A nanobody against a Spirochaetota ribosomal subunit interface protein

The binder covers one face of a helical stretch, and the loop just beyond it, on a ribosomal subunit interface protein from Spirochaetota. This surface mixes acidic and basic side chains with threonine, serine and phenylalanine. The binder is a 120-residue nanobody, and both chains are numbered sequentially as shown. All structures and effects described here come from computation, not from experiment.

Target, possibly a single domain of the protein: MRVEIKGVHYELTEDTREFLTTKLSKLDFASDMITDLLFTLTKGKGSNDWTAEVTVNFRFGVSAHISERDYNLHEAIEKLIDRLEQKVRKEKDKIQDHHK

Starting nanobody: QVQLQESGGGLVQAGGSLRLSCAASGRTSDIKAMAWFRQTPGKEREFVAAILLASNTALYADSVKGRLTISRGNAKNTVSLQMNVLKPDDTAVYYCAALTAENLDRFSYWGQGTQVTVSS

In silico complex, binder last:
Amino acid sequence: MRVEIKGVHYELTEDTREFLTTKLSKLDFASDMITDLLFTLTKGKGSNDWTAEVTVNFRFGVSAHISERDYNLHEAIEKLIDRLEQKVRKEKDKIQDHHK
Amino acid sequence: QVQLQESGGGLVQAGGSLRLSCAASGRTSDIKAMAWFRQTPGKEREFVAAILLASNTALYADSVKGRLTISRGNAKNTVSLQMNVLKPDDTAVYYCAALTAENLDRFSYWGQGTQVTVSS
Repeated sequence: MRVEIKGVHYELTEDTREFLTTKLSKLDFASDMITDLLFTLTKGKGSNDWTAEVTVNFRFGVSAHISERDYNLHEAIEKLIDRLEQKVRKEKDKIQDHHK
Repeated sequence: QVQLQESGGGLVQAGGSLRLSCAASGRTSDIKAMAWFRQTPGKEREFVAAILLASNTALYADSVKGRLTISRGNAKNTVSLQMNVLKPDDTAVYYCAALTAENLDRFSYWGQGTQVTVSS
């Protein structure tokens, strides 16, 4: 599983990388079905305006894009990871059901 | 380089408790987070808990929330996993892992694991 993290209008800090990577530990159970996780963390033009986005590429050729917005960067990341985990679990369930 | 050593595993009856410990040695000043994972034979390794060392912020897998607690240990660069109300499903090898400044995109250092066995 390849992970990339970039900042837009924002210099990506060590603290942000630590937080995001540690939160991604929740997806370790599905690392064999994910090829790429491509994160973009964008600081908006207004104060306290953050967008956290991820494109997930699955080994079986499906892709998904999830976006969350918050006044706080860590909250945007946390909401994003929660939705990503839900999506990954649903995709894993589909594979197991369809595999029969 | 970082070396991780788990301890505190063993056999316990369902409903019981264990306290795991992980001690880091080597280039420990670079460690930013420590985590616990577990694996049952024939299954994928799964996340249990992690702690960000600078902020003391902890996070948990949903399956263990409220029963397991990660914390800083007594010694520097030591973390503990307090495991309460243990169930047979908690039986696994528990691995300690470290996130370091060398690569903040993945946990690069892993212990050898400690066996936890929960009998009914």

In the starting model, the binder's CDR3 lies at one end of the site, with Leu104 against the target's Glu14 and Arg17 and Asp105 paired with Arg17. CDR1 and CDR2 cover the middle. The framework residues Phe37, Arg45 and Phe47 meet the target's Ser25, Lys26 and Asp28 at the other end. Each candidate is made from the best design so far, called the parent, and compared with it. Substitutions always refer to the binder.

F107D is predicted to destabilize the complex with the target. Phe107, in CDR3, only grazes the target's Thr21, Thr22 and Ser25, and with aspartate the binder cannot be placed reliably. The ring may shelter this uncharged patch or support its own loop, and a small charged group would do either poorly.

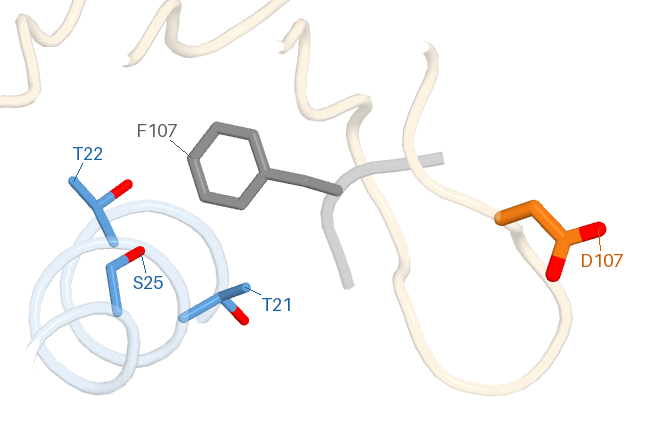
F107D near the target's Thr21, Thr22 and Ser25, overlaid on the parent's pose, with the old side chain gray, the new one orange and target residues blue. Throughout, dashed lines are the polar contacts of just the one model drawn; the text goes by what most predictions agree on, which may be fewer bonds.

For L52N, the binding prediction is weaker than for the parent. Leu52, in CDR2, rests against the target's Glu18, Phe19 and Thr22, while the asparagine candidate has no dependable placement. A polar amide is probably a poor substitute for hydrocarbon beside a phenylalanine ring.

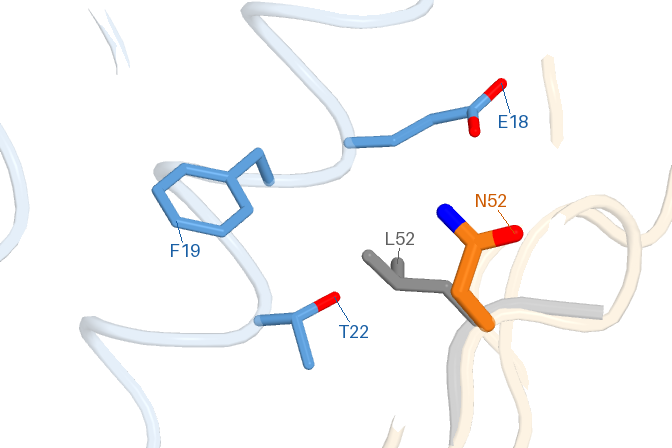
L52N with the target's Glu18, Phe19 and Thr22, overlaid on the parent's pose.

As far as predicted binding goes, A33G is detrimental. Ala33, in CDR1, makes only glancing contact with the target's Thr22, yet glycine leaves the binder's placement uncertain. So faint a contact explains little, and a more flexible backbone may be part of the cost.

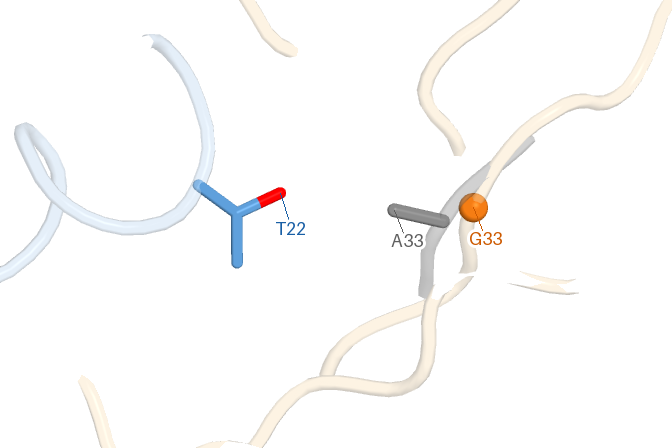
A33G beside the target's Thr22.

A54K, compared with the parent, produces tighter predicted binding. Ala54, in CDR2, has no consistent contact with the target, whereas lysine reaches the target's Asp15 and forms a salt bridge. The gain plausibly comes from engaging an acidic group that alanine leaves unused. The A54K candidate becomes the parent.

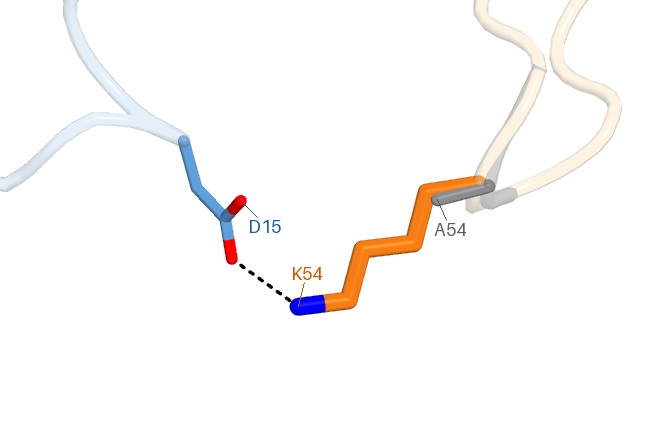
A54K with the target's Asp15.

K32D is predicted to destabilize the complex severely. Lys32, in CDR1, lies against the target's Glu18, and the aspartate candidate yields no trustworthy model of the complex. Reversing the charge would bring two carboxylates close together, so repulsion is a likely cause.

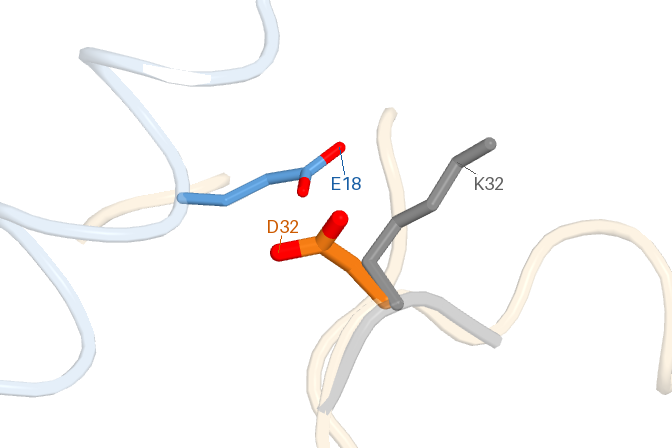
K32D with the target's Glu18, overlaid on the parent's pose.

With L99Y, modelled binding is greatly weakened relative to the parent. Leu99, in CDR3, now sits against the target's Glu18 as well as Thr21. With tyrosine the binder finds no clear position, which suggests that a large, rigid ring does not fit the space leucine occupies.

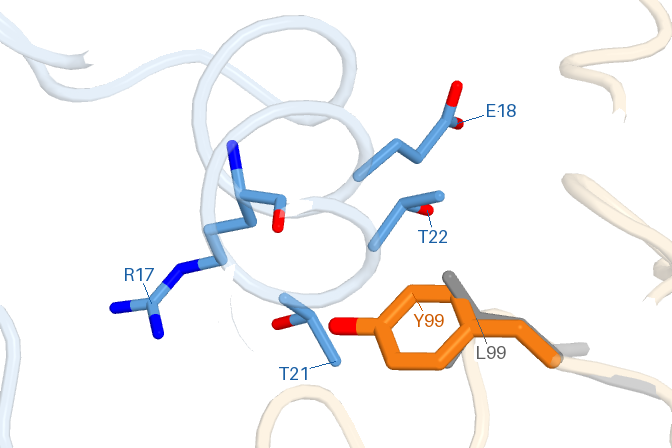
L99Y among the target's Arg17, Glu18, Thr21 and Thr22, overlaid on the parent's pose.

For binding to the target, L99F is expected to be highly detrimental. Leucine's contacts with the target's Glu18 and Thr21 again give way to an unreliable model. Phenylalanine lacks tyrosine's hydroxyl, so the ring's size or shape is the more likely problem in both candidates.

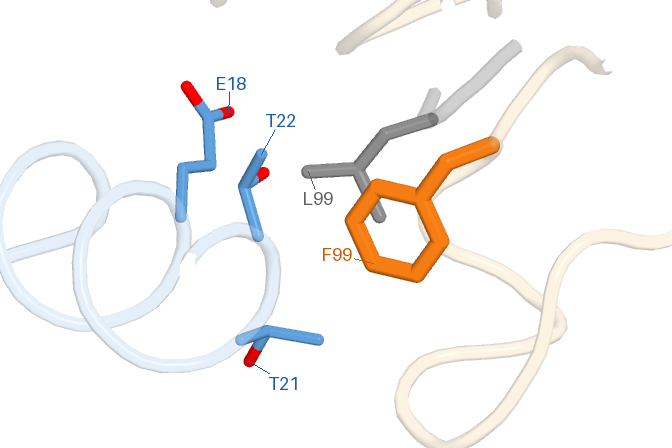
L99F with the target's Glu18, Thr21 and Thr22.

L52I+L59E gives tighter computed binding than the parent. Ile52 keeps leucine's contacts with the target's Phe19 and Thr22 but lets go of Glu18. Also in CDR2, Leu59 lies against the target's Thr22 and Lys23, whereas Glu59 runs alongside Lys23 and Lys26 and forms salt bridges with both. The binder's Phe107 also settles against Thr21. An acid suits these lysines well, but the gain cannot be assigned to either substitution alone. Both are carried forward in the new parent.

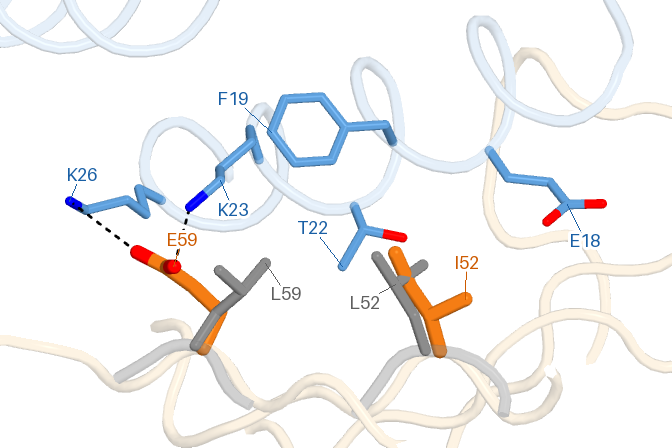
L52I+L59E with the target's Glu18, Phe19, Thr22, Lys23 and Lys26.

A33L destabilizes the modelled complex by a wide margin. Leucine presses against the target's Thr21 and Thr22, where alanine only brushes Thr22. Elsewhere, the binder's Phe37 loses Ser25, its Glu44 loses a contact the parent makes with Phe29, and its Leu99 loses Glu18. The added bulk seems to wedge the surfaces apart. With glycine also unfavorable, alanine appears well sized for this position.

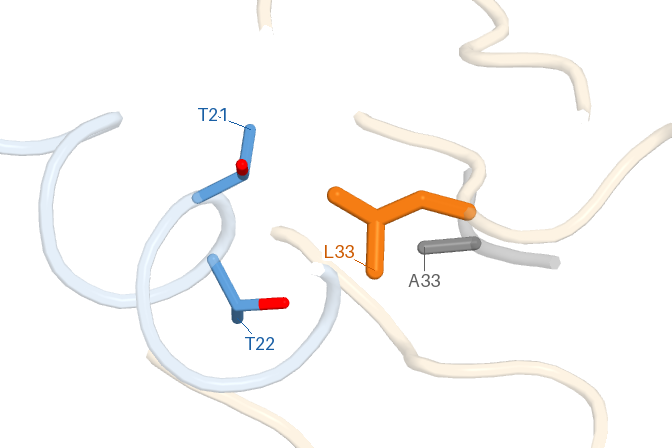
A33L with the target's Thr21 and Thr22.

For I52V, the binding prediction falls far below the parent's. Valine still touches the target's Thr22 but no longer reaches Phe19. The side chains differ by a single methylene group, so the length needed to meet that ring appears to matter a great deal.

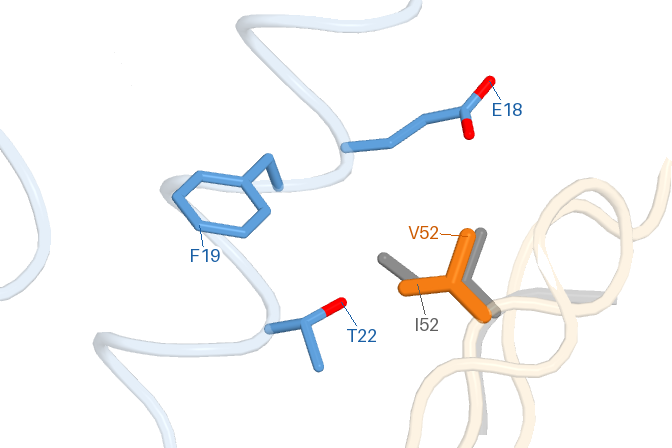
I52V with the target's Glu18, Phe19 and Thr22.

In terms of predicted binding, I52K is detrimental. Isoleucine's contacts with the target's Phe19 and Thr22 disappear, lysine finds no lasting partner, and the binder docks in a different way. Burying a charge at this largely nonpolar spot is probably costly enough to favor another arrangement.

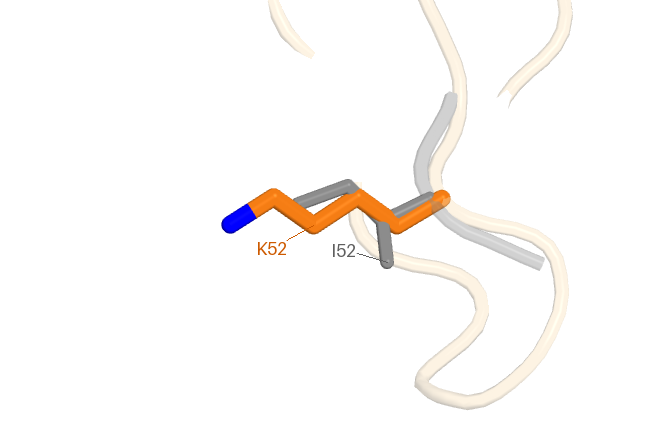
I52K, with the parent laid onto the candidate's pose and no target residue close enough to be drawn.

I52Y, set against the parent, produces much looser predicted binding. Tyrosine keeps the contacts with the target's Phe19 and Thr22 and adds Glu18, but the binder's Phe107 loses its hold on Thr21. Touching more of the target does not ensure a better fit, and the ring may be shifting the binder out of place.

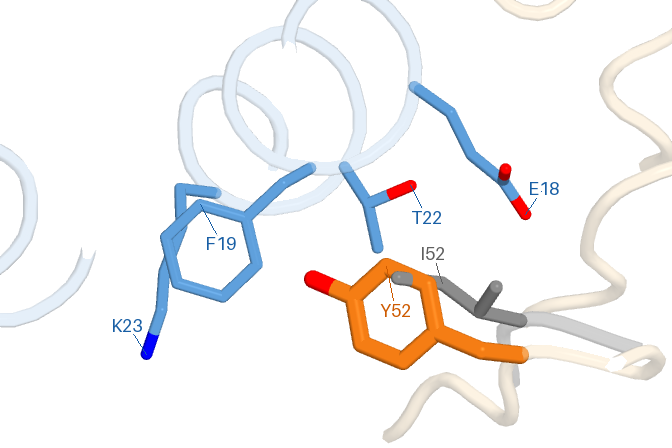
I52Y with the target's Glu18, Phe19, Thr22 and Lys23.

E59W is computed to destabilize the complex greatly. It removes the carboxylate that pairs with the target's Lys23 and Lys26, and the resulting binder cannot be positioned with any certainty. Both the lost charge and the bulk of the indole ring could contribute.

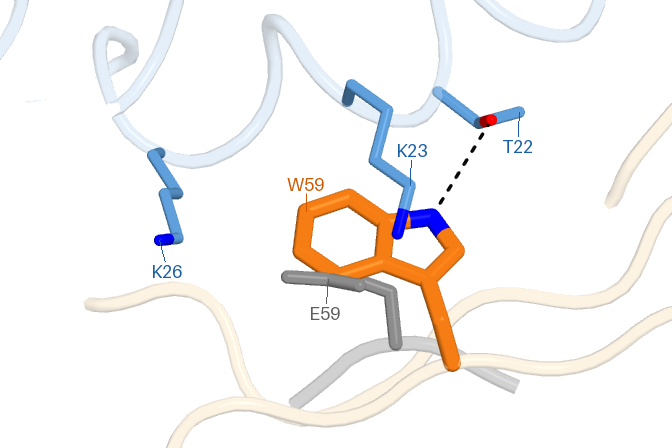
E59W with the target's Thr22, Lys23 and Lys26.

With K54H, predicted binding is about the same as the parent's. Lysine's salt bridge to the target's Asp15 is replaced by a hydrogen bond from histidine to Glu18. One polar contact with this acidic patch seems to serve about as well as the other. The parent keeps Lys54.

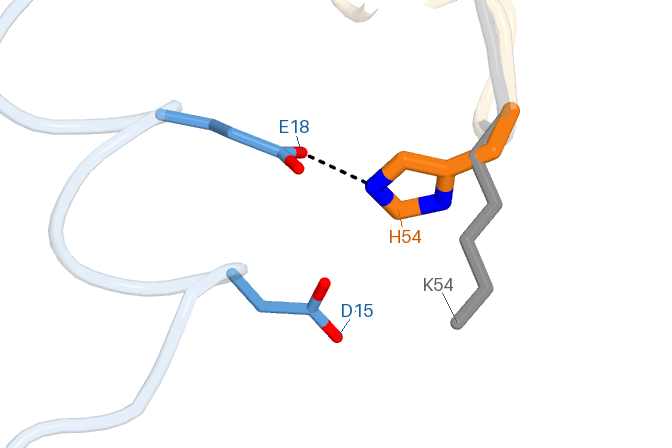
K54H with the target's Asp15 and Glu18.

As far as modelled binding goes, K32R is beneficial. Lysine lies against the target's Glu18 without a salt bridge, while arginine keeps that contact and adds one. Its longer reach and broad guanidinium group probably meet the carboxylate more easily, a charge preference consistent with the K32D result. Arg32 is carried forward in the new parent.

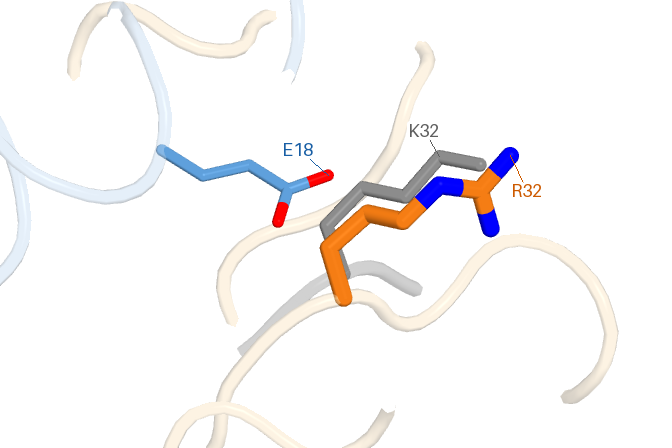
K32R with the target's Glu18.

I52A produces far looser computed binding than the parent. Alanine gives up the target's Phe19 and Thr22 and only skims Glu18. The salt bridge from the binder's Arg32 to Glu18 also breaks, and the framework's Phe37 and Glu44 lose Ser25 and Phe29, respectively. Such distant losses suggest that residue 52 helps seat the whole binder.

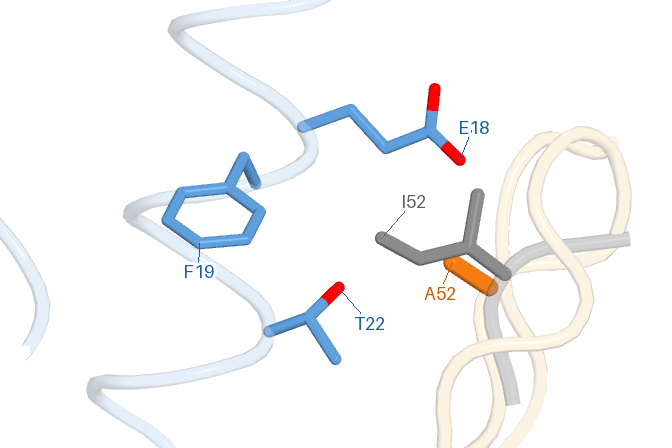
I52A with the target's Glu18, Phe19 and Thr22.

I52N is predicted to destabilize the complex sharply. Like alanine, asparagine loses the target's Phe19 and Thr22 and makes only slight contact with Glu18. This agrees with L52N on an earlier parent, and suggests that a short polar side chain cannot fill this spot.

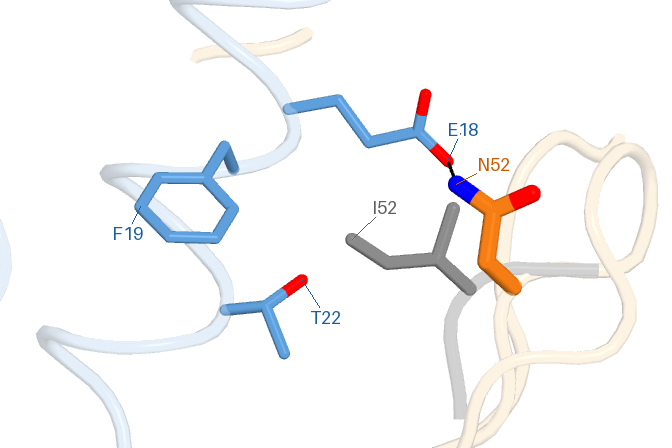
I52N with the target's Glu18, Phe19 and Thr22.

For L99P, expected binding is much weaker than the parent's. The leucine that meets the target's Glu18 and Thr21 is gone, and no convincing arrangement of the complex emerges. Proline has less reach and constrains the backbone, so it may distort CDR3 as well as leave a gap.

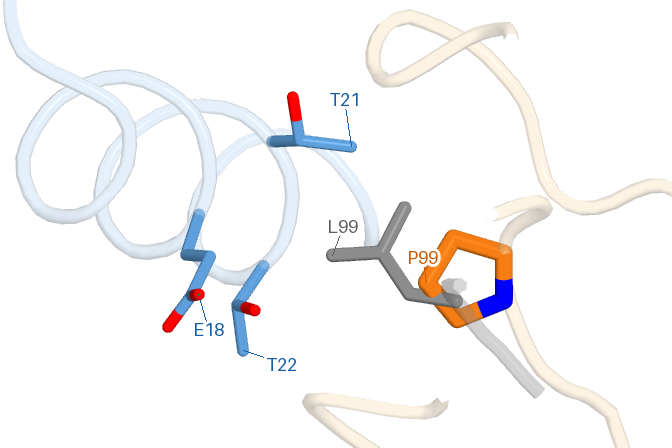
L99P with the target's Glu18, Thr21 and Thr22, overlaid on the parent's pose.

For predicted binding, I52L+E59L is detrimental. It restores both starting leucines while keeping Arg32 and Lys54. Leu52 regains the target's Glu18 alongside Phe19 and Thr22, and Leu59 returns to Thr22 and Lys23, without glutamate's salt bridges to Lys23 and Lys26. Losing those bridges is a plausible cause, although the substitutions again change together. The parent keeps Ile52 and Glu59.

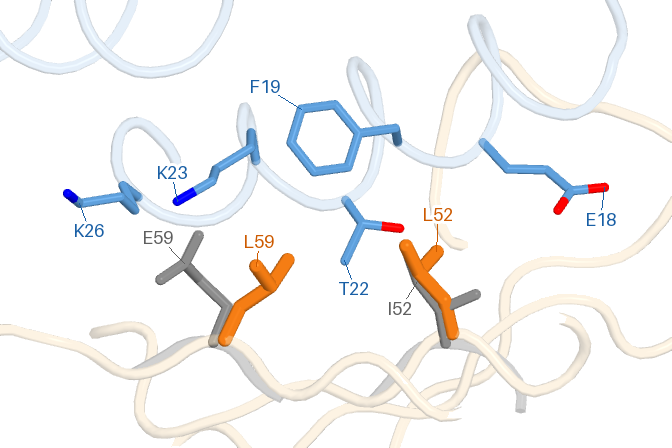
I52L+E59L with the target's Glu18, Phe19, Thr22, Lys23 and Lys26.

The best design overall is K32R+L52I+A54K+L59E. It is predicted to bind far better than the starting nanobody, and its interface is modelled with moderate confidence.

Final nanobody: QVQLQESGGGLVQAGGSLRLSCAASGRTSDIRAMAWFRQTPGKEREFVAAIILKSNTAEYADSVKGRLTISRGNAKNTVSLQMNVLKPDDTAVYYCAALTAENLDRFSYWGQGTQVTVSS

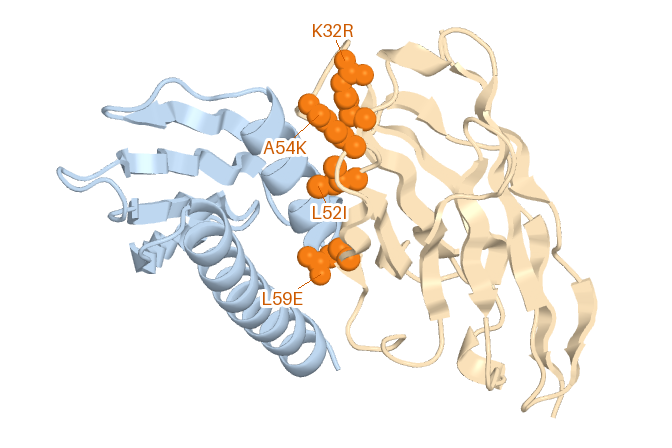
The final complex, with the target pale blue, the binder pale orange and the side chains that differ from the start shown as orange spheres.

On this target, the predictions favor a closely fitted nonpolar center flanked by complementary charges. Binder position 52 does best with a branched aliphatic side chain long enough to reach the target's Phe19 as well as Thr22. Isoleucine and leucine both do so, and they are never compared in isolation. Around the target's Thr21 and Thr22, the models prefer to keep the binder's Ala33, Leu99 and Phe107.

Among the charges, the predictions favor arginine at position 32 opposite the target's Glu18 and, together with Ile52, glutamate at 59 opposite Lys23 and Lys26. Position 54 does about equally well with lysine or histidine near Asp15 and Glu18, though the Lys54 salt bridge is not among the final model's contacts. The ends of the site are held by binder residues that no candidate varies. Leu104 lies against Glu14 and Arg17 and makes a backbone hydrogen bond to Thr21, Asp105 pairs with Arg17, and Arg45 pairs with Asp28. Phe37, Glu44 and Phe47 cover Ser25, Lys26, Asp28 and Phe29.

The predictions argue against shorter, polar or charged side chains at 52, against the aromatic rings tried at 52, 59 and 99, and against proline at 99. They also disfavor aspartate at 32 or 107, and either shrinking or enlarging Ala33.